# Side-chain swaps in an antibody Fv against a Halomonas NUDIX protein

A proline flanked by two acidic residues, in a loop between arginine-bearing helices, marked the site examined on this NUDIX domain-containing protein from Halomonas. All structures and all gains or losses in binding were computed predictions, untested by experiment.

Target: MSIHEEEEVKPIPAVAAALVHQDRVLTIRRRNPPNAGMLALPGGRLEPGETLFEAARRELYEETGLTAGPERVLTAIDQLQHDEKGRLLSHYVIVVVSCRWTGGNAMAGDDASEMLWLDERQVREEPDLCASARRVALLLLEPQAIR

Starting Fv: VH: QVQLQESGPGLVKPSETLSLTCTVSGGSISSSNDNWGWIRQPPGKGLEWIGSIYHTGATRYNPSLKSRVTISVDTSKNQFSLKMNSMTAADTAVYYCARFRLTSASPSSPSPGKLDAYWGQGTLVTVSS VL: QSALTQPPSVSGAPGQRVAISCTGSSANVGDTLYAHWYQQLPRTAPKLLIYGNSRRPSGVPDRFSGSQSGTSASLVITGLQPEDEADYFCQSLDEKLSMRVFGTGTKVTVL

In silico complex, binder last:
């Protein structure tokens, strides 16, 4: 860390794939910092020229080996990370895209150490599930208010 | 059946570093859904979560202890370890290692996910001159 | 900081019903508490008794039950037996800190 680093932290557009199948949401355990060991939805930055749906399909396949049909934009999330002095380290704008599983062979990619399918109770109980991923998963899995 | 055994010194002088090791047998520390934790209990008092580690080396710590705690894993020895610096009398406690396992619900599996927690026997660490 | 509050002790005669509360703040556990319960017999490690508010692991008698309302959870022991004399701890998640938080503990005495 350098106090002379005159960063310009800019908002970065990204997507997350919300894949729900049989009342379970797909999560991946992050391999790399800053959130190594945390469970999150598959996702990553948009590439130049990609639509949100194309990015969601690509990131899902790259991280999990699964193919999916993107269906709709569910929500957008601000993901801000600050250091202990309150200085902004990163800023992501993450568009969450719902997806339907269509095939593929499950295989953890380079950015994920493992894949977990979580039901509603596990989503509520798992301390290492990212808070934003938990909120999205509950939106999709809660029986009464969600669908 | 998995078994966890804490090992290390039972007596530590003030200001010194505690070093404990948890040896896992009857199972693999490299299991992907296992969270390997350290918890302590001062005599006659409640339980305090210290932190945890995954087999990949990813760690999480109780923020009130983070500045003086390091948790590490050695998958080749099937062990994980706790170091806690700057020990004081307030750190006298029984120290437990534990496995918290979340069974993933597969879309092809009819069973719901389950939580499992298995603790070692604990080791008393006294901080005294 | 983050804590789950339990009564320090409860007591009952054999055959009676006792209840143990576990209360968190909304800042600690959100709007809904998902609690796990551990039984700690004297001089032993804690053993998982209830998970996810109300689920019993294999081997736990059905006289142990759990429930939740808002940020409070309850463990109920019916048909109290002498071997139930132990310390009982709830445990939940502090979502903001992504850490496990244990309750203050309740000693159950069988009279």

The prefixes H: and L: denote the antibody's heavy and light chains, and unprefixed residues belong to the target. Numbering is sequential along each chain. Each trial was built on and compared with the template, the best design up to that point.

## 1. H:R60Y, H:A105I, H:G113H

Swapping in H:R60Y, H:A105I and H:G113H gave a large predicted loss. H:R60 had rested against M38 and formed a salt bridge with D128, which neutral tyrosine could not reproduce. The variant had no reliable pose, so the cause remained uncertain.

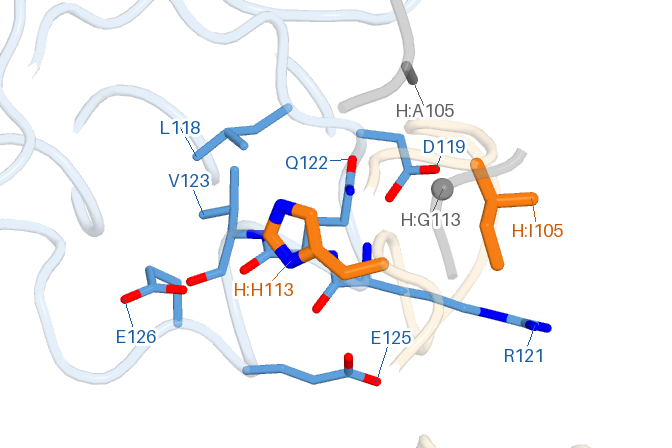
H:G113H and H:A105I overlaid on the template's pose near D119 and Q122, with old side chains gray, new ones orange and target residues blue. The close-ups each come from a single predicted structure, whose polar contacts are dashed; the text goes by what most predictions agree on, which may be fewer bonds.

## 2. H:S104A, H:G113K

A predicted loss followed H:S104A and H:G113K, both in CDR-H3. The serine had contacted L116, and the glycine had grazed D119 and Q122. Lysine might have lacked room there, but the new contacts could not be established.

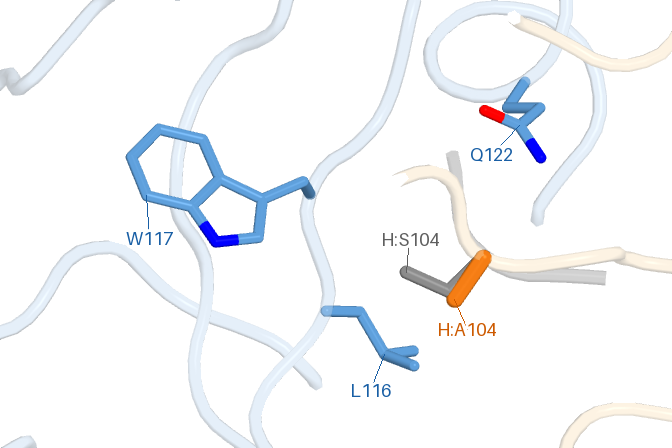
H:S104A beside L116, W117 and Q122.

## 3. H:L102F, H:G113P

H:L102F with H:G113P produced a large predicted loss. H:L102 had lain against Q122 and E126. A bulkier ring or proline's constrained backbone may have distorted CDR-H3, although no dependable model showed this.

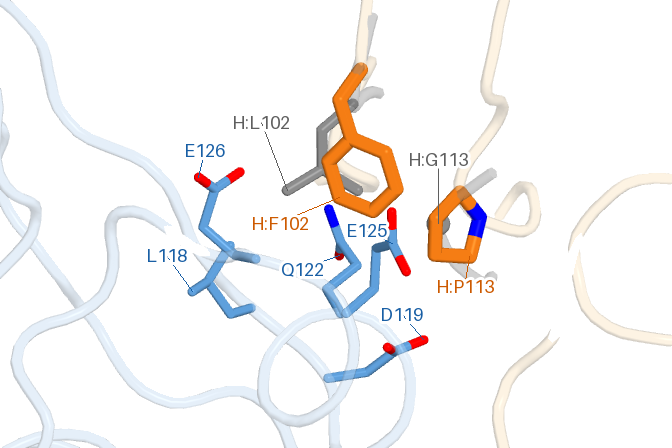
H:L102F and H:G113P near L118, Q122 and E126.

## 4. H:S109T, H:G113R, L:G52P

The combination of H:S109T, H:G113R and L:G52P brought a predicted loss. The original residues had only brushed R24, D119/Q122 and E125, respectively. The new pose was uncertain, and those faint contacts did not explain the result.

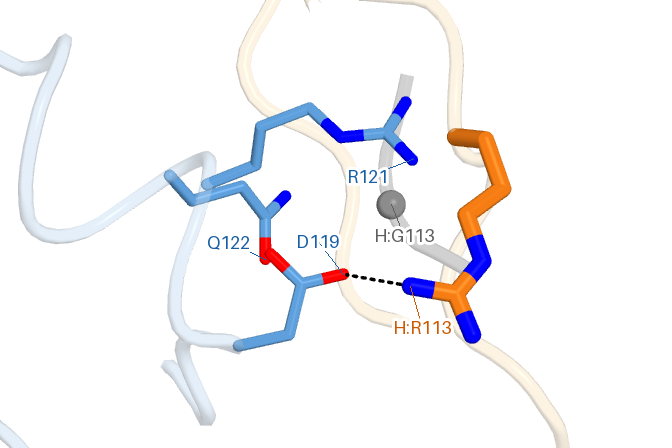
H:G113R beside D119, R121 and Q122.

## 5. H:N33L, H:A105P, L:S98N

For H:N33L, H:A105P and L:S98N, the prediction was a loss. Only H:N33, against L116, had made substantial contact. The variant could not be placed with confidence, leaving the responsible swap unknown.

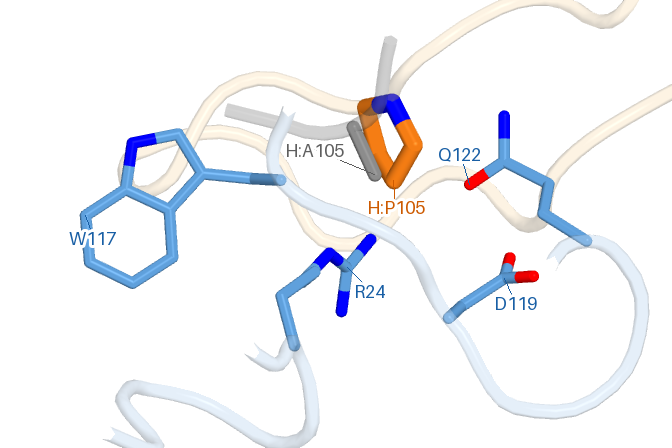
H:A105P among R24, W117, D119 and Q122.

## 6. H:S106W, L:L93E

H:S106W and L:L93E led to a large predicted loss. H:S106 had skimmed R24, while L:L93 in CDR-L3 had leaned on P127. No trustworthy pose emerged, but a carboxylate plausibly suited neither that nonpolar ring nor its acidic neighbours.

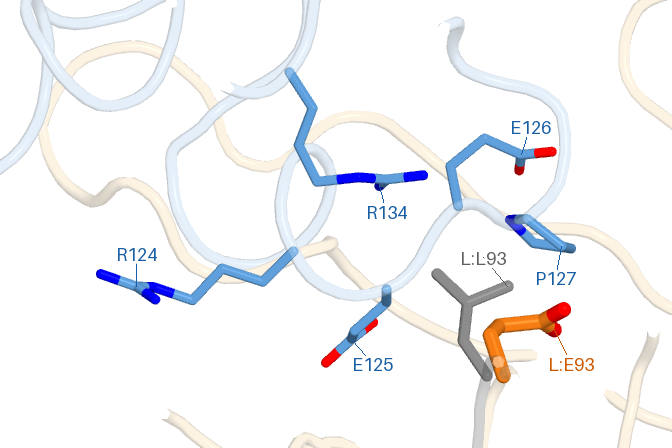
L:L93E overlaid on the template's pose near E125, E126 and P127.

## 7. H:G113Y, L:Y34W, L:R100F

A large loss was predicted for H:G113Y, L:Y34W and L:R100F. L:Y34 had hydrogen-bonded to R124, and L:R100 had met P127. The new aromatic groups may have crowded the interface, though their placement was unresolved.

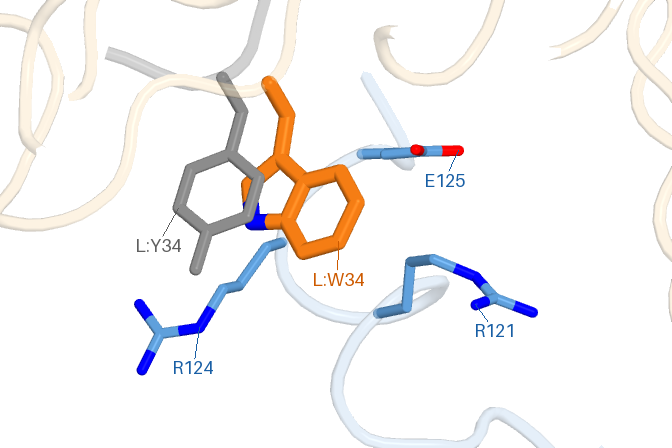
L:Y34W beside R121, R124 and E125.

## 8. H:A105L, L:R55Y, L:E95D

H:A105L, L:R55Y and L:E95D gave a large predicted gain and entered the template. Where alanine had scarcely reached the target, H:L105 nestled against R24, D119 and Q122 and made a backbone-to-backbone hydrogen bond with W117. L:Y55 made no stable contact, but the swap removed a positive charge beside R121. The shorter L:D95 kept the salt bridge to R134 while giving up packing against A131 and R134. Better filling and less repulsion were likely contributors, though neither was tested alone.

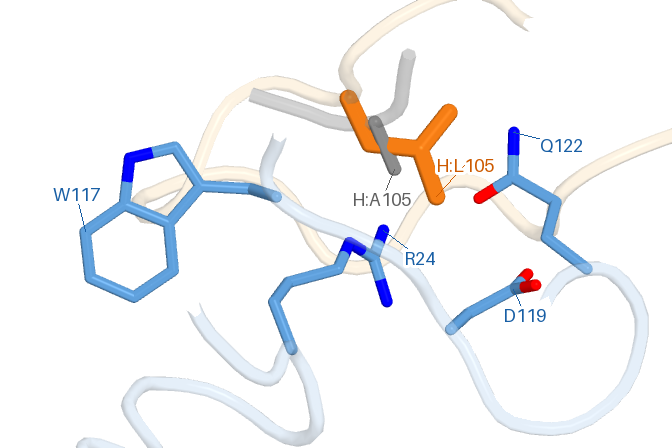
H:A105L among R24, W117, D119 and Q122.

## 9. H:S108N, H:G113R, L:R100N

Introducing H:S108N, H:G113R and L:R100N caused a large predicted loss. In the template, the H:G113 backbone now hydrogen-bonded to D119 and R121, and L:R100 still met P127. Arginine may have disturbed the glycine's close approach, and asparagine may have fallen short of P127, but the pose was too uncertain to tell.

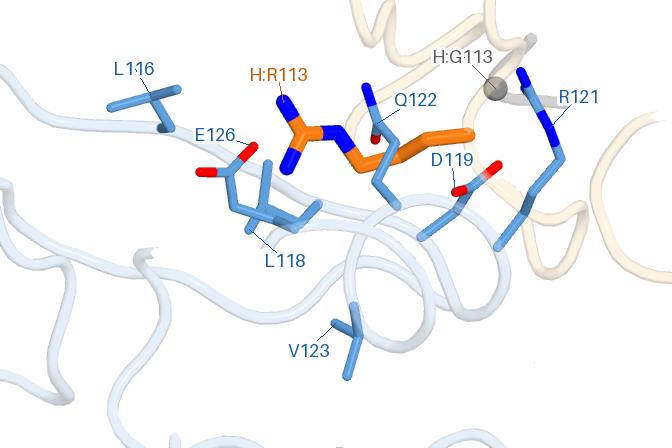
H:G113R overlaid on the template's pose near D119, R121 and Q122.

## 10. H:Y54P, H:L105V, H:L115W

H:Y54P, H:L105V and H:L115W resulted in a large predicted loss. Proline gave up the tyrosine's packing and hydrogen bonds with R29 and D128. The shorter H:V105 only grazed R24 and lacked the backbone bond to W117, and other contacts with L116 and R24 disappeared. New packing of H:W115 against E125 apparently did not compensate.

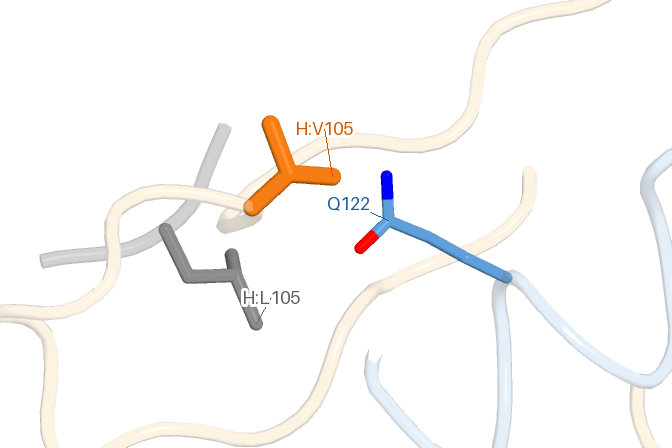
H:L105V near Q122, with the old binder overlaid on the new pose.

## 11. H:T103L, H:S109T, L:L93N

A large predicted loss accompanied H:T103L, H:S109T and L:L93N. The backbones of H:T103 and H:S109 had bonded to Q122 and R24, respectively, and L:L93 had contacted P127 and R134. Without a credible pose, altered loop shape and poorer nonpolar packing were only possibilities.

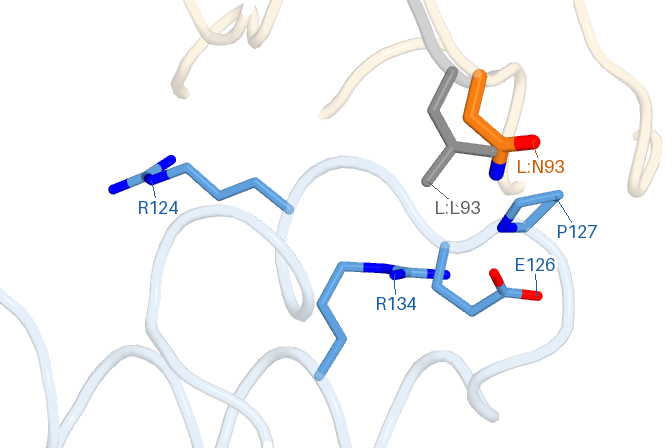
L:L93N overlaid on the template's pose near P127 and R134.

## 12. H:N35G, L:L93V

The pair H:N35G and L:L93V yielded a predicted loss. Glycine dropped a faint contact with D128, and valine retained P127 but no longer reached R134. Elsewhere, H:S32 gained hydrogen bonds, while those from H:Y54 to R29 and H:L105 to W117 vanished, suggesting that the heavy chain had shifted.

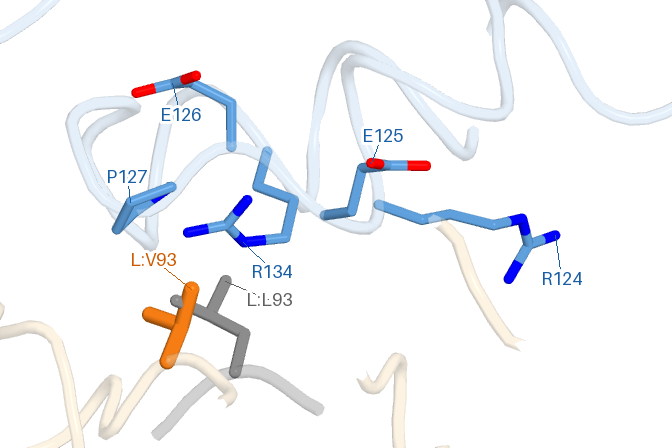
L:L93V beside E126, P127 and R134.

## 13. H:S32A, L:T32G

A gain was predicted for H:S32A with L:T32G, and both were carried forward. Two marginal CDR1 positions became contacts: H:A32 settled against E114, and the L:G32 backbone hydrogen-bonded to R124. That arginine also gained packing from L:L33 and a backbone bond with L:Y34, while E125 exchanged a hydrogen bond with L:H36 for one with L:G52. Removing the branched threonine may have let CDR-L1 draw closer.

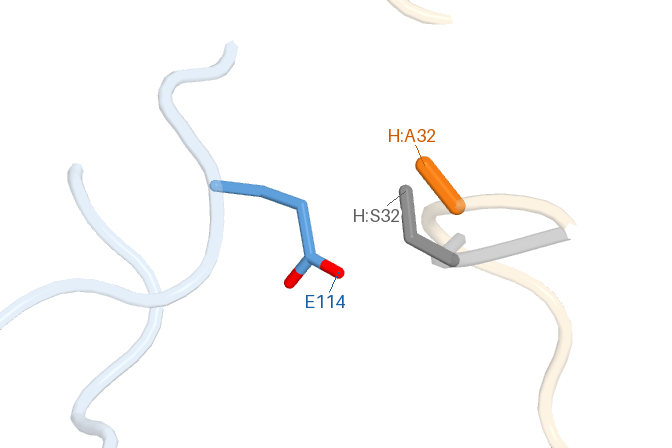
H:S32A beside E114.

## 14. H:H55Y, H:L115Y, L:Y34F

H:H55Y, H:L115Y and L:Y34F together gave a large predicted loss. H:H55 had hydrogen-bonded to E114, H:L115 had been peripheral, and L:Y34 had lain against R121 and R124. No reliable pose was available to show which contacts suffered.

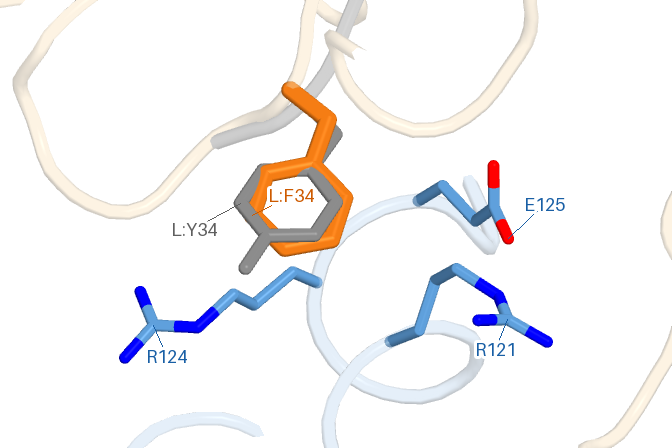
L:Y34F beside R121, R124 and E125.

## 15. H:L115Y, L:Y34F, L:L93P

H:L115Y, L:Y34F and L:L93P produced a predicted gain and joined the template. L:F34 kept the tyrosine's contacts and added E125, while H:Y115 stayed peripheral. L:P93 still lay along E125, E126 and P127 but released R134, which L:L33 picked up. H:L105 lost its packing against R24. Because two swaps were shared with trial 14, the reversal implied that H:H55Y was harmful, L:L93P helpful, or both.

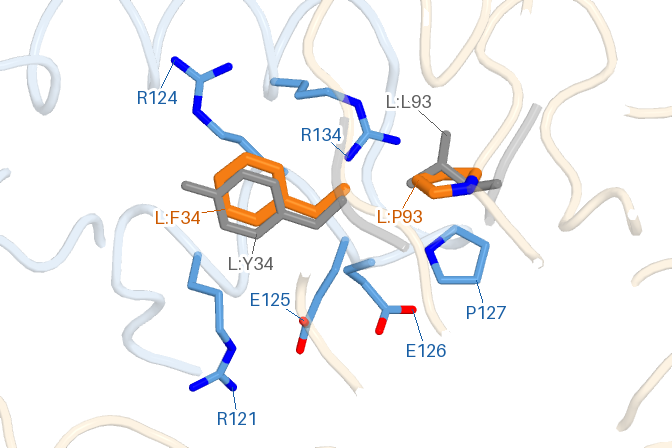
L:L93P and L:Y34F near R121, R124, E125 and P127.

## 16. H:T56R, H:L102A

H:T56R and H:L102A left predicted binding essentially unchanged and were not kept. Arginine gained packing against S113 but approached the like charge of R31, and alanine gave up contacts with L116 and Q122. These changes did not readily explain the even outcome.

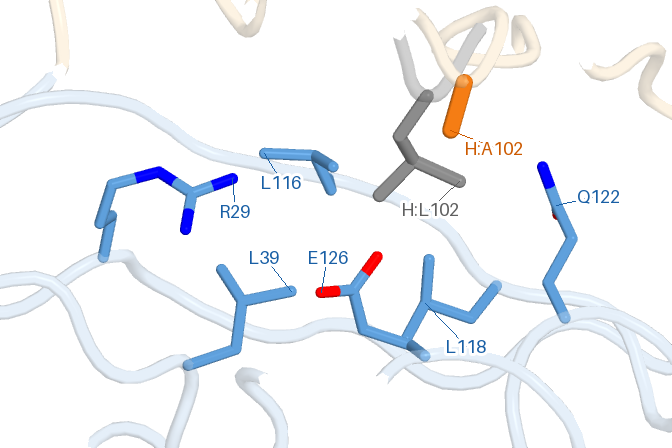
H:L102A near L116, L118 and Q122.

## 17. H:S108Y, L:G32Y, L:L33D

With H:S108Y, L:G32Y and L:L33D came a large predicted loss. H:Y108 reached W101, but R124 lost its hydrogen bonds to the backbones of L:G32 and L:F34. Aspartate also failed to replace leucine's packing against R124 and R134, despite its complementary charge. Close fit therefore seemed to matter more than added charge here.

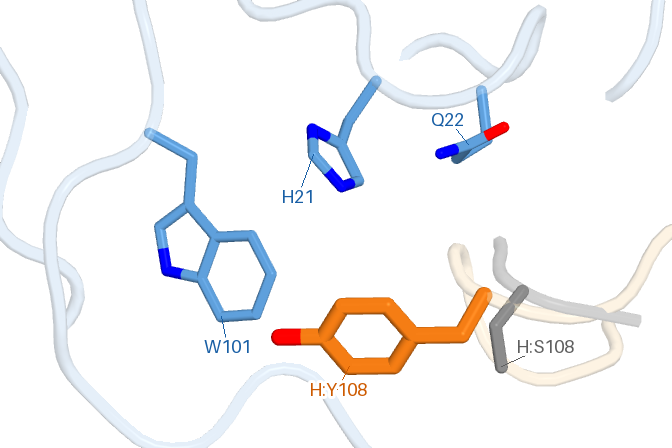
H:S108Y beside H21, Q22 and W101.

## The resulting design

The best design came from trial 15 and represented a large predicted gain over the start, with a confidently modelled interface. It carried H:S32A, H:A105L, H:L115Y, L:T32G, L:Y34F, L:R55Y, L:L93P and L:E95D.

Final Fv: VH: QVQLQESGPGLVKPSETLSLTCTVSGGSISSANDNWGWIRQPPGKGLEWIGSIYHTGATRYNPSLKSRVTISVDTSKNQFSLKMNSMTAADTAVYYCARFRLTSLSPSSPSPGKYDAYWGQGTLVTVSS VL: QSALTQPPSVSGAPGQRVAISCTGSSANVGDGLFAHWYQQLPRTAPKLLIYGNSYRPSGVPDRFSGSQSGTSASLVITGLQPEDEADYFCQSPDDKLSMRVFGTGTKVTVL

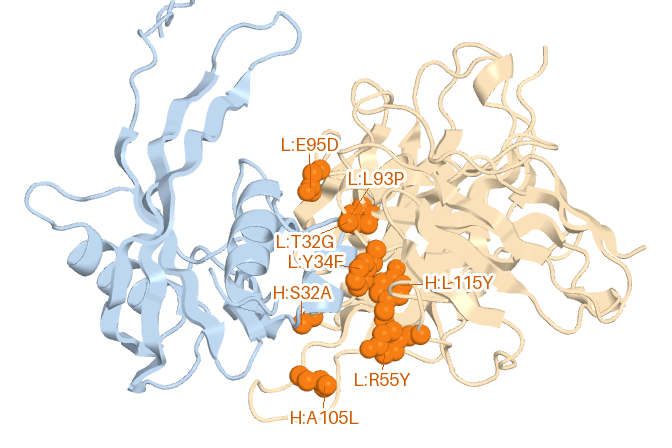
The final complex, with the target pale blue, the binder pale orange and side chains that differ from the start as orange spheres.

Because swaps were always made in groups, preferences at single positions remained inferences. On the light chain, the predictions favored a close fit around R124, using glycine at L:32, leucine at L:33 and phenylalanine at L:34. They also favored proline at L:93 against P127, an acid at L:95 for R134, and an uncharged residue at L:55 beside R121.

On the heavy chain, they favored retaining H:Y54 for hydrogen bonds to R29 and D128, H:H55 for E114, and the CDR-H3 backbone bonds to R24, D119, R121 and Q122. Leucine was the preferred residue at H:105, although it was not among the final model's main contacts. The predictions argued against polar side chains at L:93, bulk at L:32 and replacing H:G113, where every substitute tried accompanied a loss.